# A nanobody against a bacterial response regulator

The target is a response regulator transcription factor from the Terrabacteria group, and the sequence may represent just one of its domains.

Target sequence: MSQILIIEDEPRIAAFLEKGLRKHGYETAIATDGAEALKMVQQESFDLLLLDLGLPVKDGWTVLKELKQTQQNVPNVIILTARADDSDRFNSVQLGAKDYITKPFRLNELISRVQSILAGQ

The binder is a nanobody of 125 residues.

Starting nanobody: QVQLQESGGGLVQAGGSLRLSCAASGRTSSIKAMGWFRQAPGKEREFVATINWKSGSTYYTDSVKGRFTISRDNAKNTVYLQMNSLKPDDTAVYYCAALVEVRSPGGVHRLTVYWGQGTQVTVSS

Co-folded model of the target and the binder:
């Protein structure tokens, strides 16, 4: 069973994602800032991260960079964010993100992207 | 699939200018943006400039603002980087990049970046 870390500081968005992903058979955990997320990735194995760029404490850019620097097996990453700047898209994919989805998004489309990325394992 | 071909690199004295070109071919209709990155010896590849393919909006890293200009020619599927007031610190391999949205038969979207082979820019003091 695939395990997904939701990294999102907006509680309603995090709960929406968790409910939708669990309904589709995924296990989920939630981190509400970048420092919490990095700690959790060190302590257990995740198949996918759903990562907001605009996190408190450590932003999503810092999370991506530190994962790349410290992890032998970096989990798959989908960026979910309100930021639509093309430089942000380029930079996140350069840092290893597999997809970049702007808010607002449709849950069914997110689920389809998650399934496609995890099936490629 | 998108193929990228850079040209225009070379050796130039500090204070000089170069113009890089990058022509895109293949499935270019899915390009969302094009840009330039560079990698100096012993450093990570770093972002330089990007241009949105539809709107033409540009963005630059701070160290090149006012000196570098990115532009596009839609008819030729080509992006340019005009580099003025070059400094020894600008010495690097410059890579063209294309941000492409890939849509699978199941309707799934994802982003990928296609890279050129790189062109060497050397700025002598």

The site centres on the target's helical stretch from Asp86 to Gln94, with neighbouring loop and strand residues and a second helix bearing Arg113 and Ser116. Numbering runs sequentially along each chain, without an antibody scheme. All structures and binding effects here come from computation, and none has been measured in a laboratory.

Each mutant changes one nanobody residue and is compared with the working design, the best found so far.

## CDR3 and the central helix

The first mutation is leucine 111 to valine, at a residue that lies against the target's Arg89. The predicted call: worse. No reliable binding pose emerges. Valine is also hydrophobic, but its shorter, branched side chain may not reach as far.

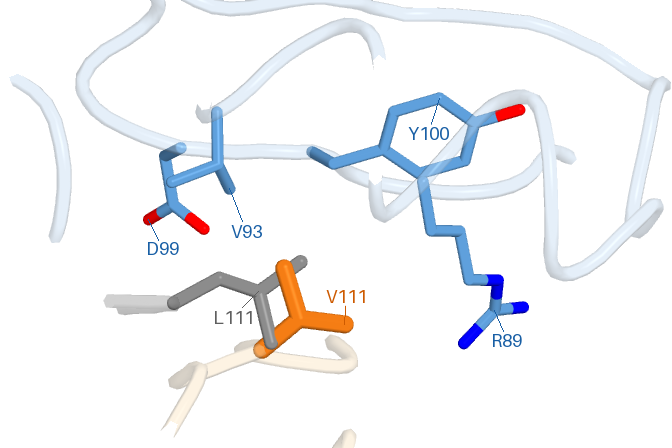
Leucine 111 to valine near the target's Arg89, Val93, Asp99 and Tyr100, with the old side chain gray, the new one orange and target residues blue. Only one of the repeated predictions is pictured each time, with dashes for its possible hydrogen bonds; the text counts only contacts that most of the models share.

Leu99 rests on the target's Arg89 and Phe90. Assuming the binder acquires leucine 99 to glutamate, the complex is expected to be less stable. Its arrangement becomes uncertain. Glutamate could in principle pair with arginine, but losing nonpolar cover over the phenylalanine probably costs more.

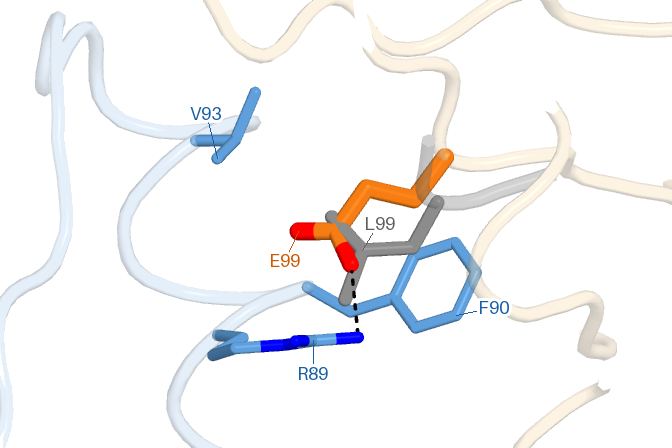
Leucine 99 to glutamate, with the target's Arg89, Phe90 and Val93.

Leucine 111 to glycine removes the side chain touching the target's Arg89. Following this mutation, the modelled complex shows impaired binding, and its pose is unresolved. As with valine, lost hydrophobic bulk is a likely cause.

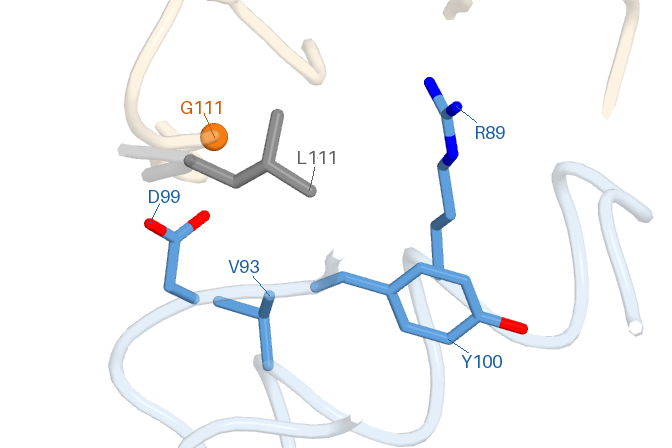
Leucine 111 to glycine, laid onto the earlier design's pose, with the target's Arg89, Val93, Asp99 and Tyr100.

Valine 113 to lysine alters a residue nestled against the target's Phe90 and Val93. This mutant's predicted affinity sinks below that of the working design. It has no dependable placement, plausibly because a long, charged side chain suits this greasy patch poorly.

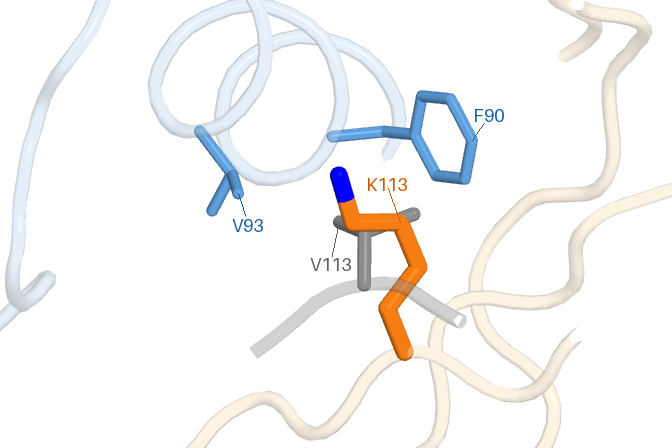
Valine 113 to lysine, with the target's Phe90 and Val93.

Thr112 only grazes the target's Val93. Changing threonine 112 to isoleucine is predicted to strengthen binding, and this mutant becomes the working design. Ile112 makes no consistent contact with the target, so any benefit is probably indirect, perhaps through the way CDR3 settles.

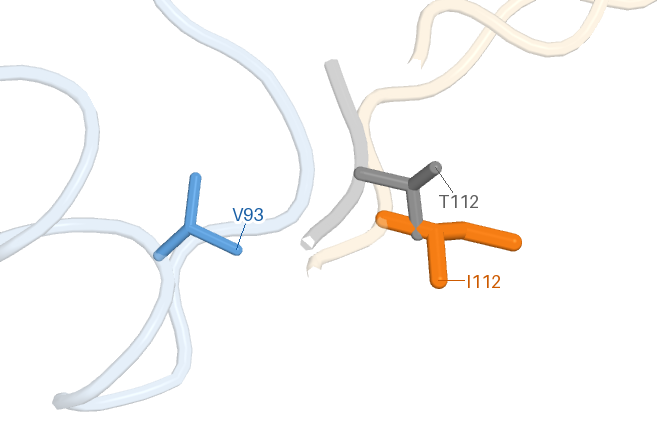
Threonine 112 to isoleucine, with the target's Val93.

With Ile112 in place, valine 113 to proline revisits the contact with the target's Phe90 and Val93. The predicted call: far worse. The binder finds no convincing pose. Proline is nonpolar, but it restricts the backbone and lacks an amide hydrogen, so it may distort this stretch.

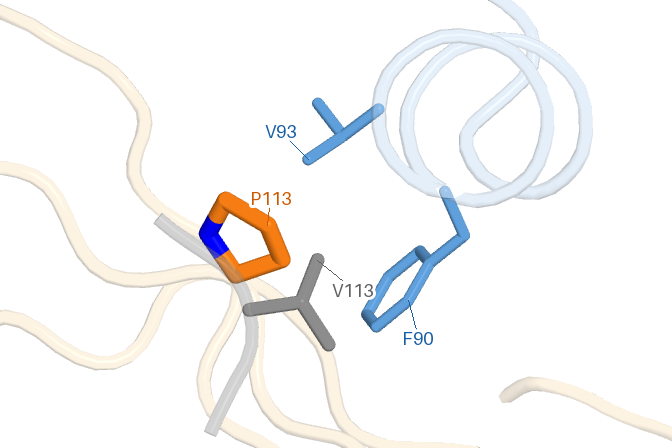
Valine 113 to proline, with the target's Phe90 and Val93.

In the working design, Leu111 now lies against the target's Val93, Asp99 and Tyr100, and forms a backbone-to-backbone hydrogen bond with the target's Lys98. Assuming leucine 111 to glycine is made in this setting, the complex is expected to be much less stable. No trustworthy pose remains. Glycine can still form backbone bonds, but it gives up the side-chain packing and may loosen the loop.

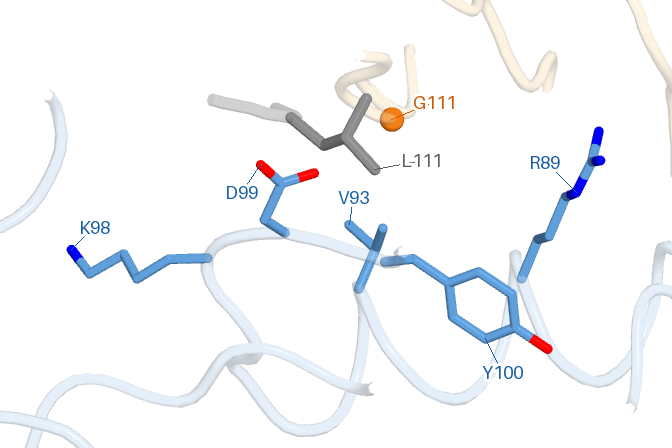
Leucine 111 to glycine, with the target's Arg89, Val93, Lys98, Asp99 and Tyr100.

## Around the target's Phe90

Gly35, in CDR1, sits just within reach of the target's Phe90. Following glycine 35 to serine, the modelled complex shows severely impaired binding. Its geometry is uncertain. Even a small polar side chain may crowd the aromatic ring or disturb the nanobody's own packing.

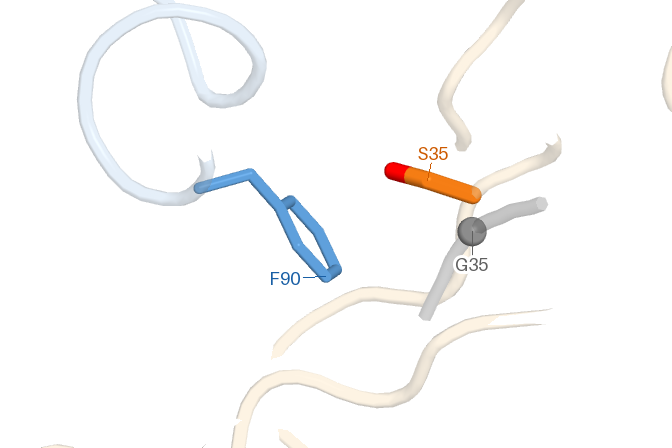
Glycine 35 to serine, with the target's Phe90.

Alanine 97 to leucine enlarges a CDR3 residue that presses directly on the target's Phe90. The mutant's predicted affinity falls far below that of the working design, and no clear pose is found. Leucine's chemistry suits an aromatic ring, so size is the likelier problem.

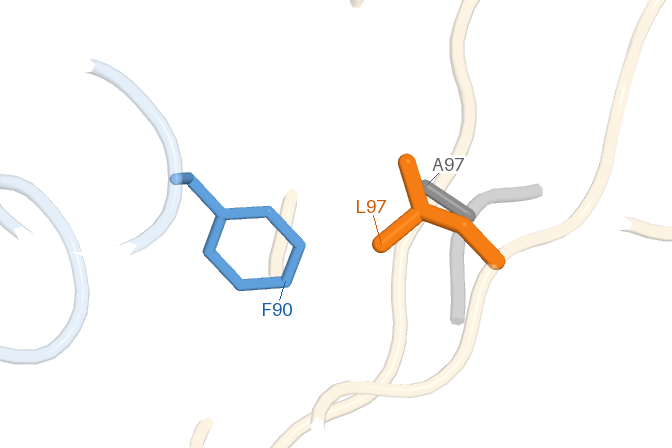
Alanine 97 to leucine, with the target's Phe90.

Leu99 now touches the target's Val93 as well as Arg89 and Phe90. Changing leucine 99 to aspartate is predicted to weaken binding greatly. The complex cannot be placed with confidence. Together with the glutamate mutant, this suggests that hydrophobic packing matters more here than a charge opposite to the arginine's.

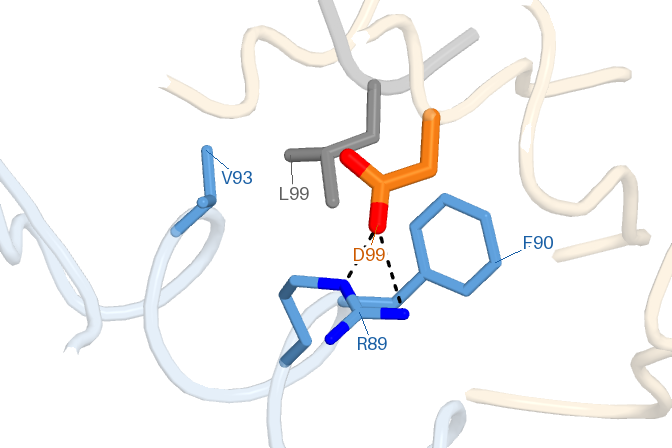
Leucine 99 to aspartate, with the target's Arg89, Phe90 and Val93.

## CDR3 and the second helix

Glutamate 101 to tyrosine replaces a residue that brushes the target's Arg113. The predicted call: worse. The pose is ill defined. The acid may offer a useful attraction to the arginine despite little direct contact, or the ring may simply fit badly.

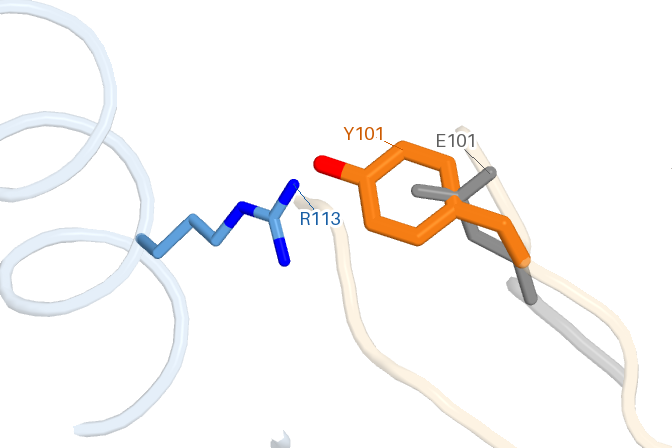
Glutamate 101 to tyrosine, with the target's Arg113.

His109 lies against the target's Asp99 and Arg113, hydrogen bonding to that aspartate and, through its backbone, to the target's Ser116. Assuming the binder acquires histidine 109 to tyrosine, the complex is expected to be about as stable as before, so histidine stays. Tyrosine keeps the packing and the backbone bond, but hydrogen bonds to Arg113 instead of Asp99. Elsewhere, the binder's Tyr59 loses contact with the target's Ser87. The gains and losses appear to balance.

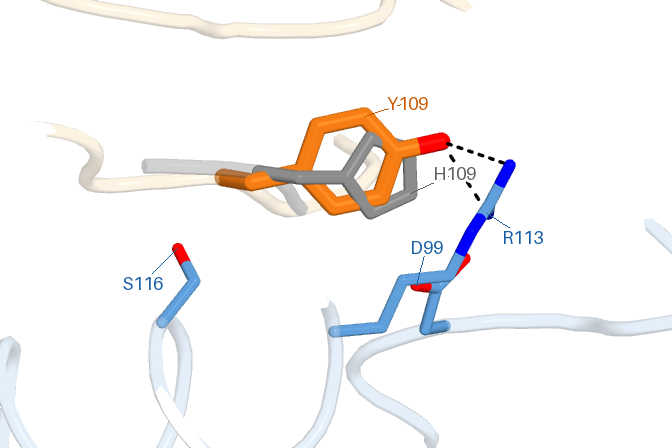
Histidine 109 to tyrosine, with the target's Asp99, Arg113 and Ser116.

## The central helix from CDR1 and CDR3

Lys32, in CDR1, makes only marginal contact with the target's Arg89. Following lysine 32 to leucine, the modelled complex shows improved binding, and Leu32 joins Ile112 in the working design. The contact remains just as faint, so the gain may come from removing a positive charge near the arginine.

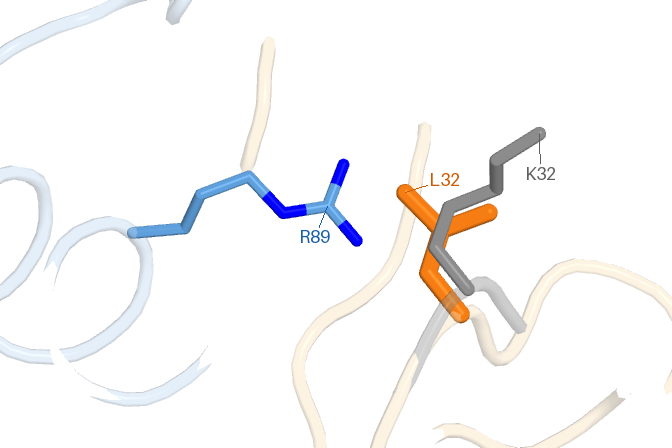
Lysine 32 to leucine, with the target's Arg89.

Alanine 98 to phenylalanine adds a ring at a residue that skims the target's Phe90. Predicted affinity stays roughly level, and the mutation is not kept. The ring also makes little contact, which suggests that this side chain points away from the interface.

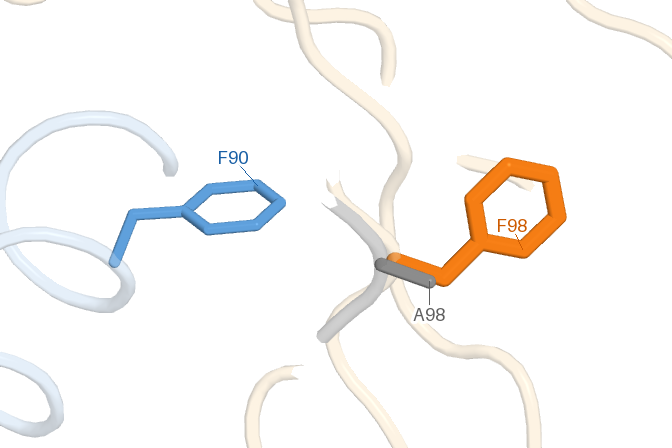
Alanine 98 to phenylalanine, with the target's Phe90.

Next door, Ala97 sits against the target's Phe90. Changing alanine 97 to tyrosine is predicted to weaken binding sharply, leaving no credible pose. Leucine and tyrosine differ in chemistry but both outsize alanine, which points to a lack of room.

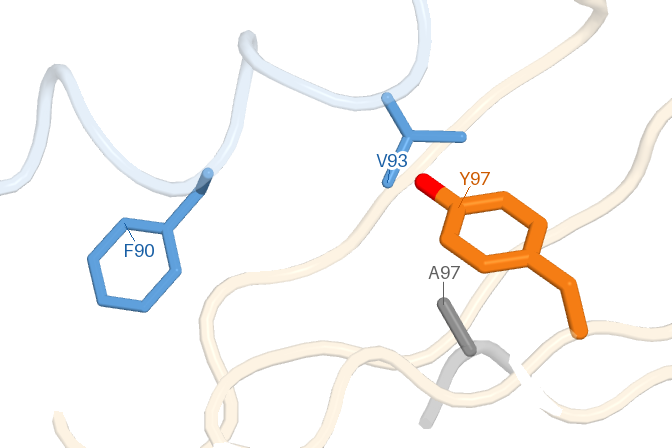
Alanine 97 to tyrosine, with the target's Phe90 and Val93.

## The edges of the site

Valine 108 to proline changes a CDR3 residue in light contact with the target's Ser116 and Gly120. The predicted call: little difference, so valine remains. Proline settles against the target's Arg113 and Ser116, while the binder's Gly107 loses its backbone hydrogen bond to that serine. One effect probably offsets the other.

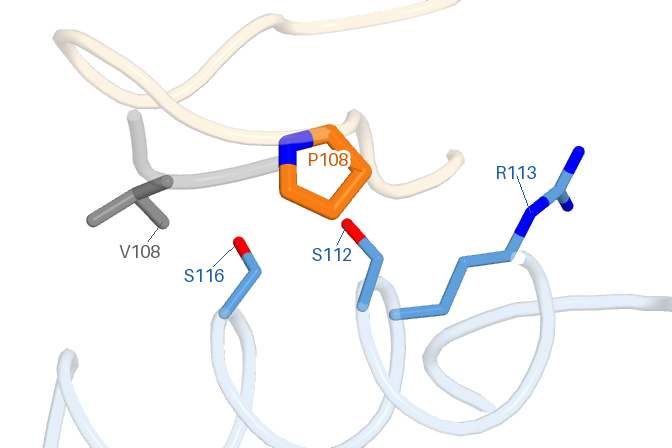
Valine 108 to proline, with the old binder laid onto the new pose beside the target's Ser112, Arg113 and Ser116.

Tyr59, in CDR2, now leans on the target's Asp85. Assuming the binder acquires tyrosine 59 to leucine, the complex is expected to be more stable, and the mutation enters the working design. Leucine touches the same aspartate, so the contacts do not explain the gain.

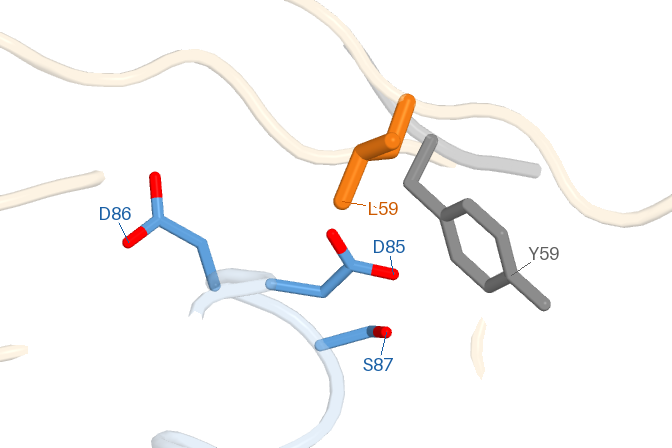
Tyrosine 59 to leucine, with the target's Asp85, Asp86 and Ser87.

## What the target wants

The best design overall combines threonine 112 to isoleucine, lysine 32 to leucine and tyrosine 59 to leucine. It is predicted to bind far better than the starting nanobody, although confidence in its modelled interface is only moderate.

Final nanobody: QVQLQESGGGLVQAGGSLRLSCAASGRTSSILAMGWFRQAPGKEREFVATINWKSGSTLYTDSVKGRFTISRDNAKNTVYLQMNSLKPDDTAVYYCAALVEVRSPGGVHRLIVYWGQGTQVTVSS

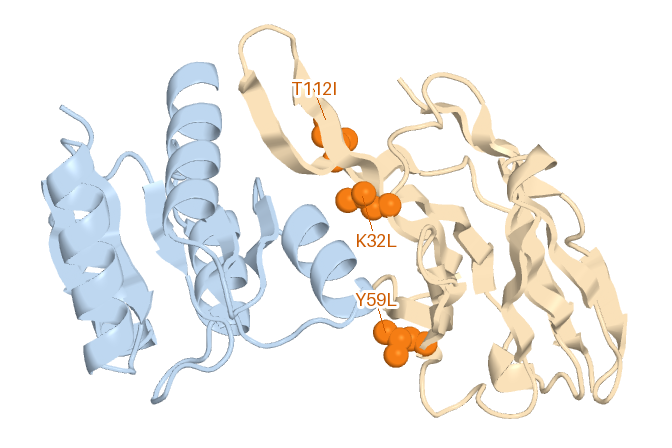
The whole final complex, with the target pale blue, the binder pale orange and side chains that differ from the start as orange spheres.

The predictions favor a close, largely nonpolar fit around the target's Phe90 and Val93. The binder's Ala33, Phe37, Thr50, Ala97, Leu99 and Val113 surround the phenylalanine, while Leu111 spans the target's Val93, Asp99 and Tyr100.

Hydrogen bonds frame this core in the model. The binder's Asn52 bonds to the target's Asp86, Trp115 to Gln94 and His109 to Asp99. The binder's backbone also bonds to the target's Lys98 and Ser116. The binder's Arg103 and Arg110 sit near like charges, the target's Arg113 and Lys98 respectively, but the effect of changing them is untested.

On the binder, the predictions favor glycine at 35, alanine at 97, leucine at 99 and 111, valine at 113 and glutamate over tyrosine at 101. Positions 98, 108 and 109 tolerate the replacements tried, and the gains come from aliphatic side chains at the peripheral positions 32, 59 and 112. The predictions argue against added bulk at 35 or 97, acids at 99, a shorter side chain at 111, and lysine or proline at 113.